Q: How does a small protein hold onto a surface where oily side chains sit among histidines, arginines and exposed backbone? The target is 5-hydroxyisourate hydrolase, and the binder is an 81-residue minibinder.

Target sequence: MAATHPGGGMSTLSTHVLDTASGRPASGVPLRLFAGDSLHFDGVTNQDGRCPELAALTLPPGRYRLEFEVAGYWRTAGVALTDPPFLEQVPIAFGIANDGHYHVPLLLSPYGYSTYRGS

Starting binder: PRAELRILSVRLSERGGIYTLTQRGVVRVTSADGLITVIVPMPSTVRSRRPISDARVRREYREFLERGQAIIDFIIETLRQ

This is the structural model for those sequences.
Amino acid sequence: MAATHPGGGMSTLSTHVLDTASGRPASGVPLRLFAGDSLHFDGVTNQDGRCPELAALTLPPGRYRLEFEVAGYWRTAGVALTDPPFLEQVPIAFGIANDGHYHVPLLLSPYGYSTYRGS
Amino acid sequence: PRAELRILSVRLSERGGIYTLTQRGVVRVTSADGLITVIVPMPSTVRSRRPISDARVRREYREFLERGQAIIDFIIETLRQ
Repeated sequence: MAATHPGGGMSTLSTHVLDTASGRPASGVPLRLFAGDSLHFDGVTNQDGRCPELAALTLPPGRYRLEFEVAGYWRTAGVALTDPPFLEQVPIAFGIANDGHYHVPLLLSPYGYSTYRGS
Repeated sequence: PRAELRILSVRLSERGGIYTLTQRGVVRVTSADGLITVIVPMPSTVRSRRPISDARVRREYREFLERGQAIIDFIIETLRQ
């Protein structure tokens, strides 16, 4: 595929998820990376709340979206949720314009979240 | 009268950011990249005016402070290079 550059992008990506209700890393949170409708990555956070496999990607400049599936995490942690839960999925849309590393952390509660660009 | 229930945790990162935890369960971080605000749930025992001499109240208060500190540490780590 001459037009495909899976290893030709110029940026890397990482994430880190903290459960702010417990103060501990959020282990076992499924996540997916999209560019438009195209799925680029599908994985799950480890015991440290990280997904090291995500950092192995090389991403060209573009518009991206991380999707975290959070309701299952809370249920496994024993947190009672409404039906439907207030947060089922947390999407983070972001852009990569320049070469470098992009860190997209998630501070997660059952009824709220925060994100920002890390490094 | 207000000091015993106030929670102040202030940290300065290597990038000069200021990180605070308030008694209302708000973590605020001011850095060159902007302001980050995170809500830490307050235990019901901390929100009530129950005596601080109660061992359960003291333990829940300590755990609340520890969660706030963990959030501050997380933000500091994620803003480093």

A: It has to cover the oily parts while giving buried polar groups a partner. Every structure and outcome here comes from computation, and none from an experiment. Each design is compared with its parent, the best design so far.

Q: What do I71T and L79W do in the binder's helix?

A: Predicted affinity stays about the same, so the start remains the parent. One side chain becomes more polar and the other bulkier, but neither the start nor this design has a dependable placement on the target.

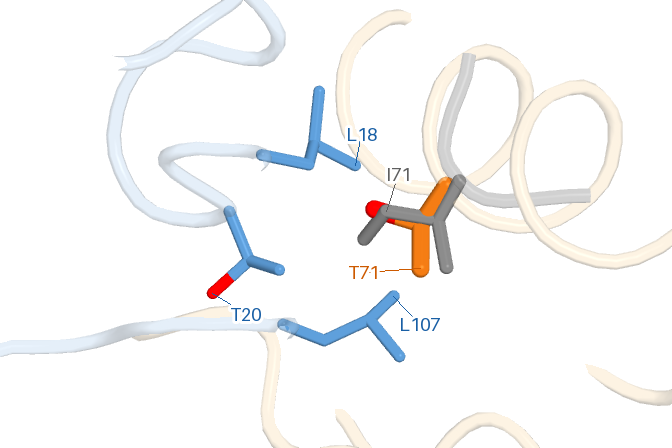
I71T, with the old side chain in gray, the new in orange, and target Leu18, Thr20 and Leu107 in blue. Each close-up shows one of several predicted models, with close polar atoms joined by dashes; a bond that most other predictions lack is treated as absent in the text.

Q: And I71V with T78D?

A: Predicted affinity is essentially unchanged. Trimming one helix residue and putting an acid at another leaves the binding mode unresolved.

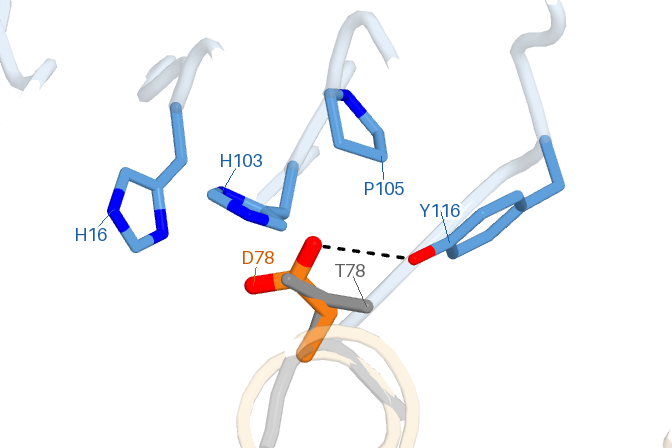
T78D with target His16, His103, Pro105 and Tyr116.

Q: What about I71H and E77Y?

A: Predicted affinity decreases. Both add rings to the helix, but the placement is too uncertain for contacts to explain the loss.

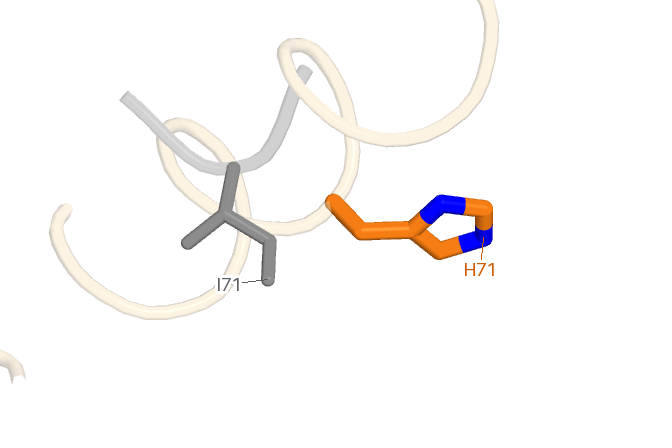
I71H, with the old binder laid onto the new pose and no target residue close enough to draw.

Q: How do R67I and I75W fare?

A: They decrease predicted affinity. The helix loses a charge and gains hydrophobic bulk, still without settling on a site.

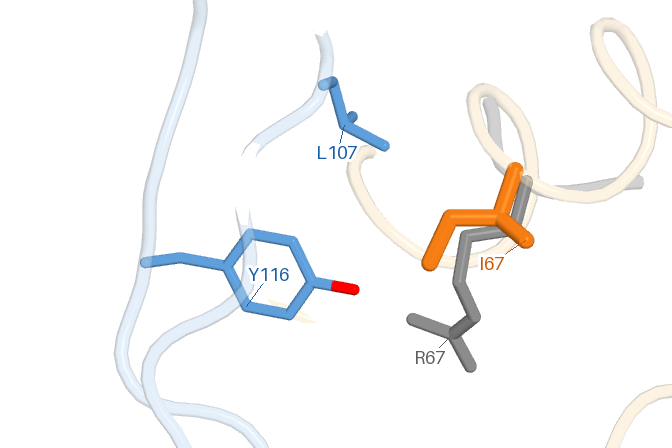
R67I with target Leu107 and Tyr116, the old binder overlaid on the new pose.

Q: And R67M with I71K?

A: Predicted affinity decreases here too. A positive charge moves one turn along the helix, and there are no reliable contacts to interpret.

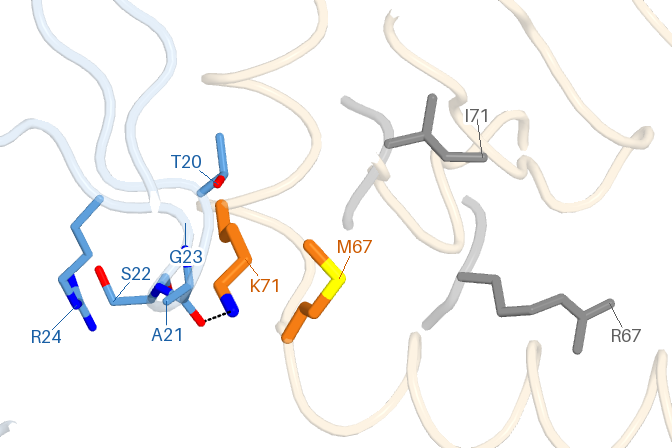
I71K and R67M with target Thr20 through Arg24, the old binder overlaid on the new pose.

Q: What happens with M42L, in the third strand, and T78N?

A: Predicted affinity increases, and this becomes the parent. The binder now has a credible placement. Its Asn78 hydrogen-bonds to target His16 and His103, rests against both and Pro105, and pairs backbone to backbone with Ser119. An amide can both donate and accept hydrogen bonds, which suits histidines. Binder Leu42 only grazes target Thr20, so Asn78 seems the likelier contributor, though the mutations come together.

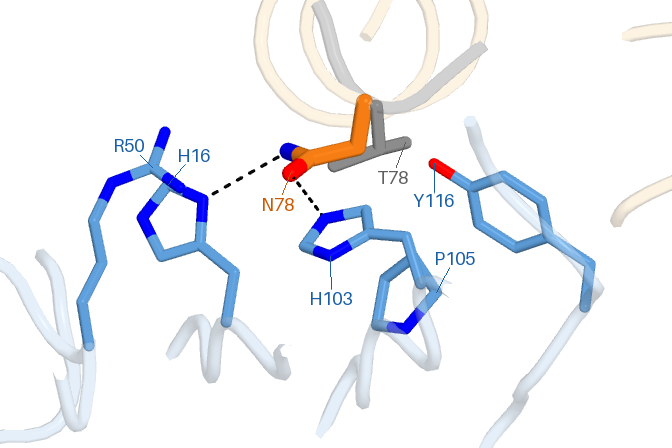
T78N with target His16, Arg50, His103, Pro105 and Tyr116.

Q: From that parent, what do V40T, N78Y and R80H do?

A: Predicted affinity decreases sharply, and the placement becomes uncertain. In the parent, binder Val40 lies against target Thr20 and Leu107, while Arg80 just brushes target Ser119. Threonine may be too polar beside that leucine, and tyrosine too large for Asn78's place by the histidines, but their effects can't be separated.

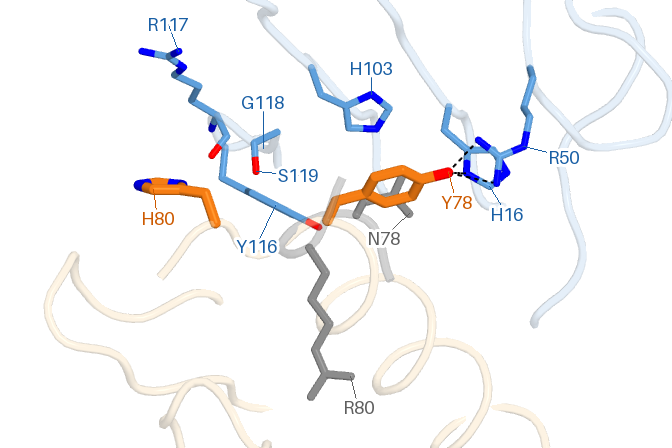
N78Y and R80H with target His16, Arg50, His103 and Tyr116 through Ser119.

Q: What about V38D and F74L?

A: There is a large decrease in predicted affinity, with no dependable pose left. The parent's Val38, in the third strand, contacts target Tyr116, and its helical Phe74 spans target His16, Val17, Leu18, Pro105 and Leu107. Aspartate is costly to bury, and leucine probably covers that patch less well than a flat ring. Either could be responsible.

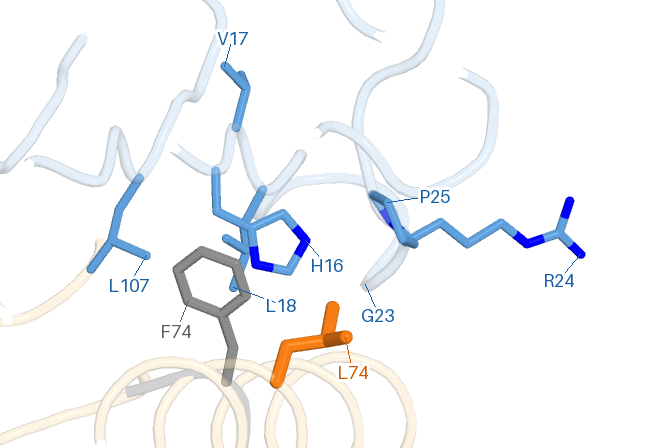
F74L with target residues including His16, Val17, Leu18 and Leu107.

Q: And R11E, in the first strand, with R49S, in a loop?

A: Predicted affinity increases greatly, and both are carried forward. Neither position has a steady target contact before or after, so contacts don't explain it. Reducing the binder's positive charge might help its fold or its approach to a site bearing arginines, but that is conjecture.

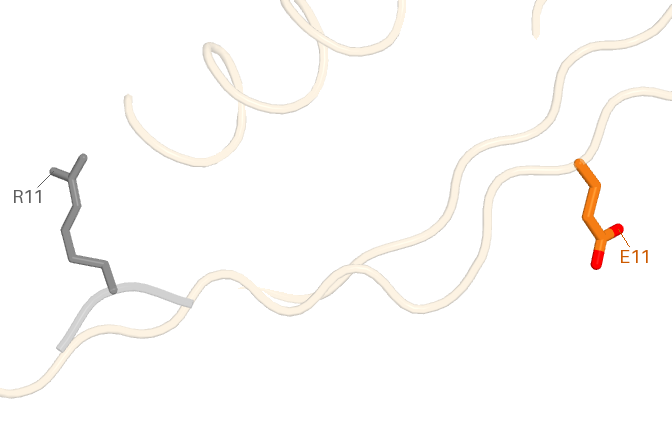
R11E, with the old binder laid onto the new pose and no target residue within drawing range.

Q: How do L5F, L42M and R80E compare?

A: Predicted affinity holds about level, and the parent stays. Binder position 5 makes no lasting contact either way, and Glu80 meets target Ser119 as arginine does. Restoring Met42 loses only the faint touch on target Thr20, which supports Asn78 as the source of the earlier gain.

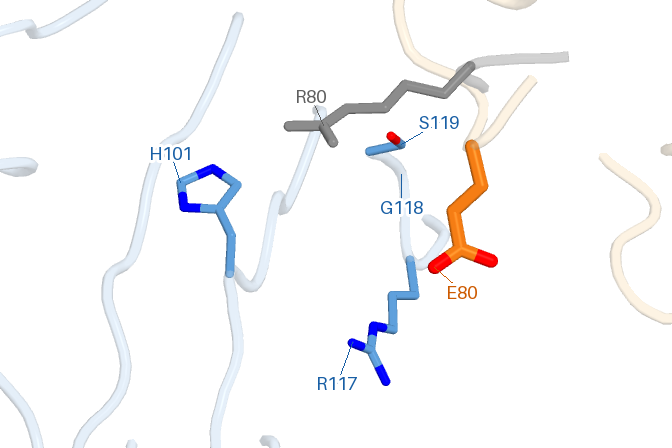
R80E with target His101, Arg117, Gly118 and Ser119.

Q: What about I39M with R80M?

A: They leave predicted affinity much as it is, and neither is kept. Binder residue 39, in the third strand, still bonds to target Ser114 through its backbone, which plausibly leaves the side chain some freedom. Met80 makes lighter contact with target Ser119 than arginine does.

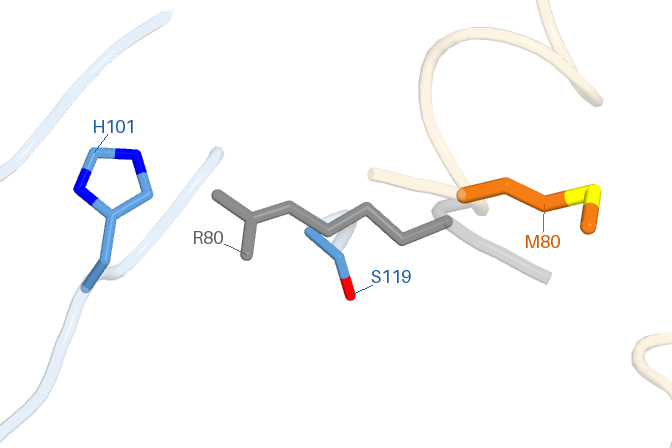
R80M with target His101 and Ser119.

Q: And I36R with L79V?

A: Predicted affinity decreases steeply. In the parent, loop residue Ile36 and helix residue Leu79 both lean on target Tyr116. Arg36 trades that contact for a hydrogen bond to the backbone of target Arg117. Val79 still reaches the tyrosine but loses its backbone bond to target Ser119, and binder Val40 leaves target Thr20. The new bond apparently can't repay these losses.

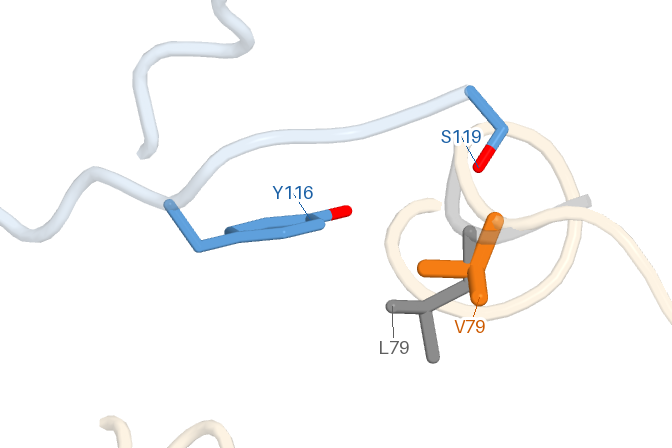
L79V with target Tyr116 and Ser119.

Q: What do V38W, N78L and L79D do together?

A: They cause a large decrease in predicted affinity, and the binder has no clear placement. Leucine cannot make Asn78's side-chain bonds to the target histidines. Meanwhile, two aliphatic partners of target Tyr116 give way to a bulky ring and an acid. Any of these could hurt.

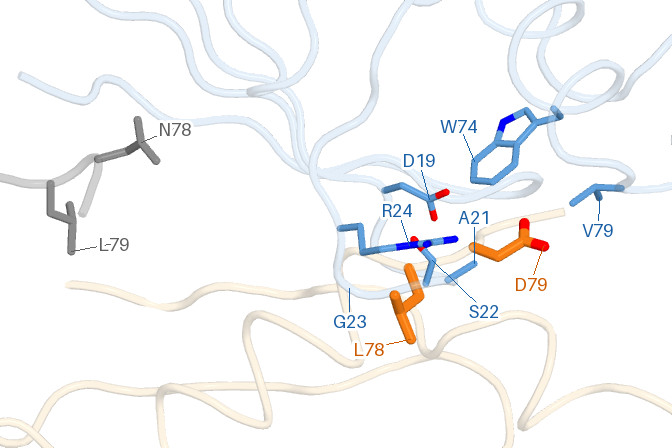
N78L and L79D, with the variant laid onto the earlier design's pose and target residues including Asp19 and Ala21 through Arg24.

Q: And I39V, N78D and R80E?

A: Predicted affinity decreases greatly. Binder Asp78 keeps the bond to target His103 and adds one to Tyr116, but loses His16. Aspartate lacks asparagine's donor group and brings a charge, which may fit poorly here.

Binder Val39 loses the bond to target Ser114, and Glu80 has no steady contact. Also gone are binder Val40's contact with target Leu107, Phe74's with Pro105 and Ile75's backbone bond to Tyr116, although binder Arg67 gains a bond to target Thr20's backbone. The disturbance is too widespread to assign to one mutation.

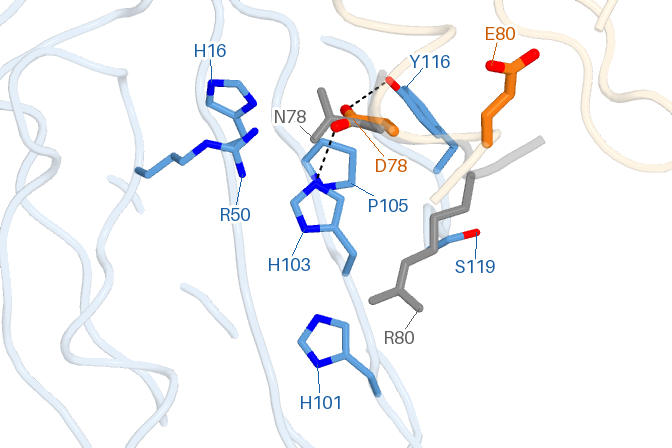
N78D and R80E with target residues including His16, His103, Tyr116 and Ser119.

Q: What about R67G, F74A and R80N?

A: The decrease in predicted affinity is large, and the pose is no longer reliable. The parent's Arg67 bonds to the backbone of target Ala21 and lies against Ser22; glycine has no such reach and may loosen the helix. Alanine removes Phe74's ring from the hydrophobic patch. Both seem likelier causes than the change at binder position 80, beside target Ser119, which tolerates other substitutions.

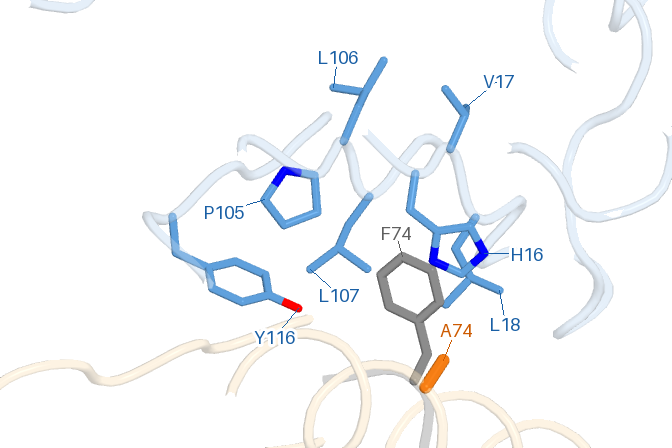
F74A with target His16 through Leu18, Pro105 through Leu107, and Tyr116.

Q: How does I39L with N78L fare?

A: Predicted affinity decreases sharply, with no trustworthy placement. Leucine is close to asparagine in size but cannot hydrogen-bond to target His16 and His103. Since binder position 39 reaches target Ser114 through its backbone and accepts methionine, the missing amide is the stronger suspect.

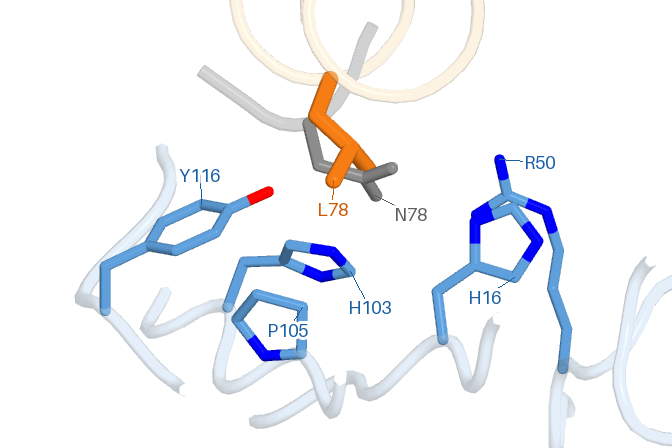
N78L with target His16, Arg50, His103, Pro105 and Tyr116.

Q: And I39V, R50E and E66R?

A: Predicted affinity increases, making this the parent. On the binder's helix, Glu66 has no steady contact, whereas Arg66 bonds to the backbone of target Ser22, despite the like charge of target Arg24 nearby. Binder Arg67 gains a bond to target Thr20's backbone, while Val40 loses its contact with that threonine.

Val39 keeps the bond to target Ser114, which points toward Asp78 in the earlier design containing both. Binder loop position 50 has no steady contact either way. The added backbone bonds may explain the gain, but no mutation is isolated.

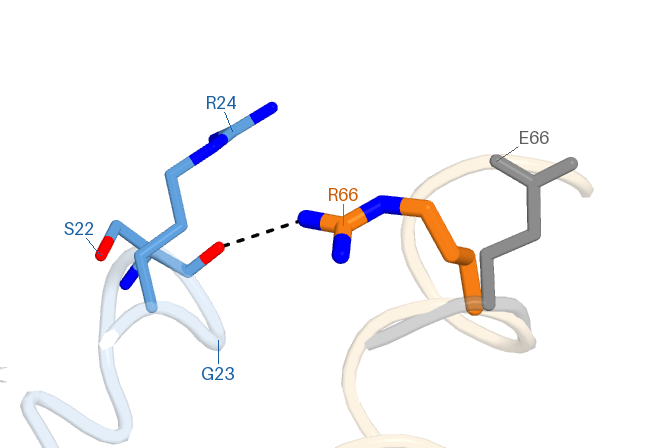
E66R with target Ser22, Gly23 and Arg24.

Q: What do R67P and F74Y do?

A: They decrease predicted affinity by a wide margin. Binder Pro67 still touches target Ser22, but loses the bond to Thr20 and may distort the helix. Binder Tyr74 bonds to the backbones of target His16 and Leu106 while giving up Val17. The proline, the added hydroxyl or both could be at fault.

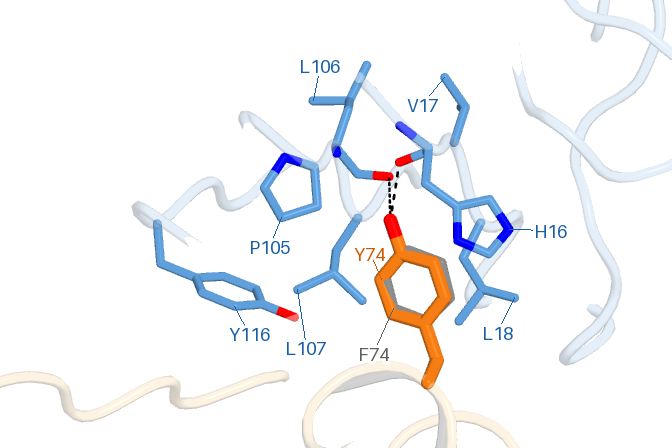
F74Y with target His16 through Leu18, Pro105 through Leu107, and Tyr116.

Q: And I36E with R80E?

A: Predicted affinity decreases. Binder Glu36 loses isoleucine's contact with target Tyr116 and only skims Arg117, while position 80 brushes target Ser119 either way. Both charges at position 36 thus accompany a loss, suggesting that hydrophobic cover for the tyrosine matters.

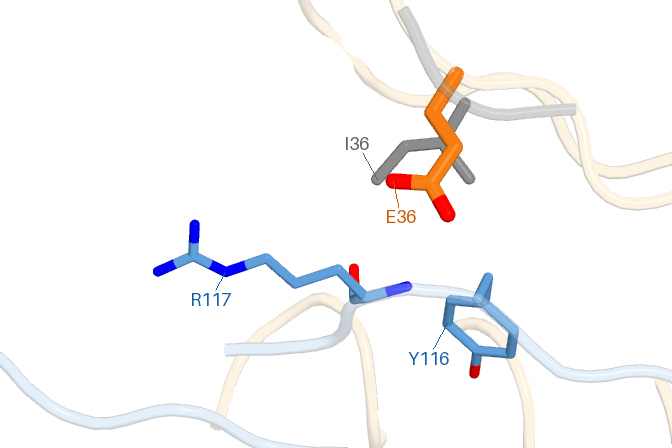
I36E with target Tyr116 and Arg117.

Q: Which design is best overall?

A: The one carrying R11E, I39V, M42L, R49S, R50E, E66R and T78N. Its predicted affinity is far above the start's, and its interface is modelled with confidence.

Final binder: PRAELRILSVELSERGGIYTLTQRGVVRVTSADGLITVVVPLPSTVRSSEPISDARVRREYREFLRRGQAIIDFIIENLRQ

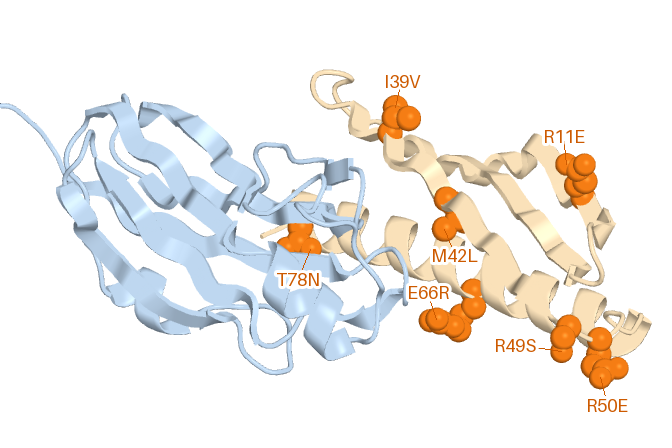
The final complex, with the target pale blue, the binder pale orange and side chains that differ from the start as orange spheres.

Q: What does this target want from a binder?

A: The predictions favor a hydrophobic core with a well-placed amide beside it. Binder Phe74 covers the patch around target Leu18, Pro105 and Leu107, supported by Val40, Ile71 and Ile75. Aliphatic residues at binder positions 36, 38 and 79 surround target Tyr116, and Asn78 links target His16 and His103.

At the edges, binder Arg66 and Arg67 reach the backbone of the target's Thr20 to Ser22 loop, and Glu77 forms a salt bridge with target Arg50. The binder's own backbone bonds to target Ser114 and Ser119. Its side chains at 39, 42 and 80 look more permissive, and replacing its arginines away from the interface accompanies gains that contacts don't explain.

The predictions disfavor designs that put charge on the positions around target Tyr116, shrink binder Phe74, replace Asn78, or put glycine or proline at 67. Because the mutations come in groups, each of these preferences is an inference.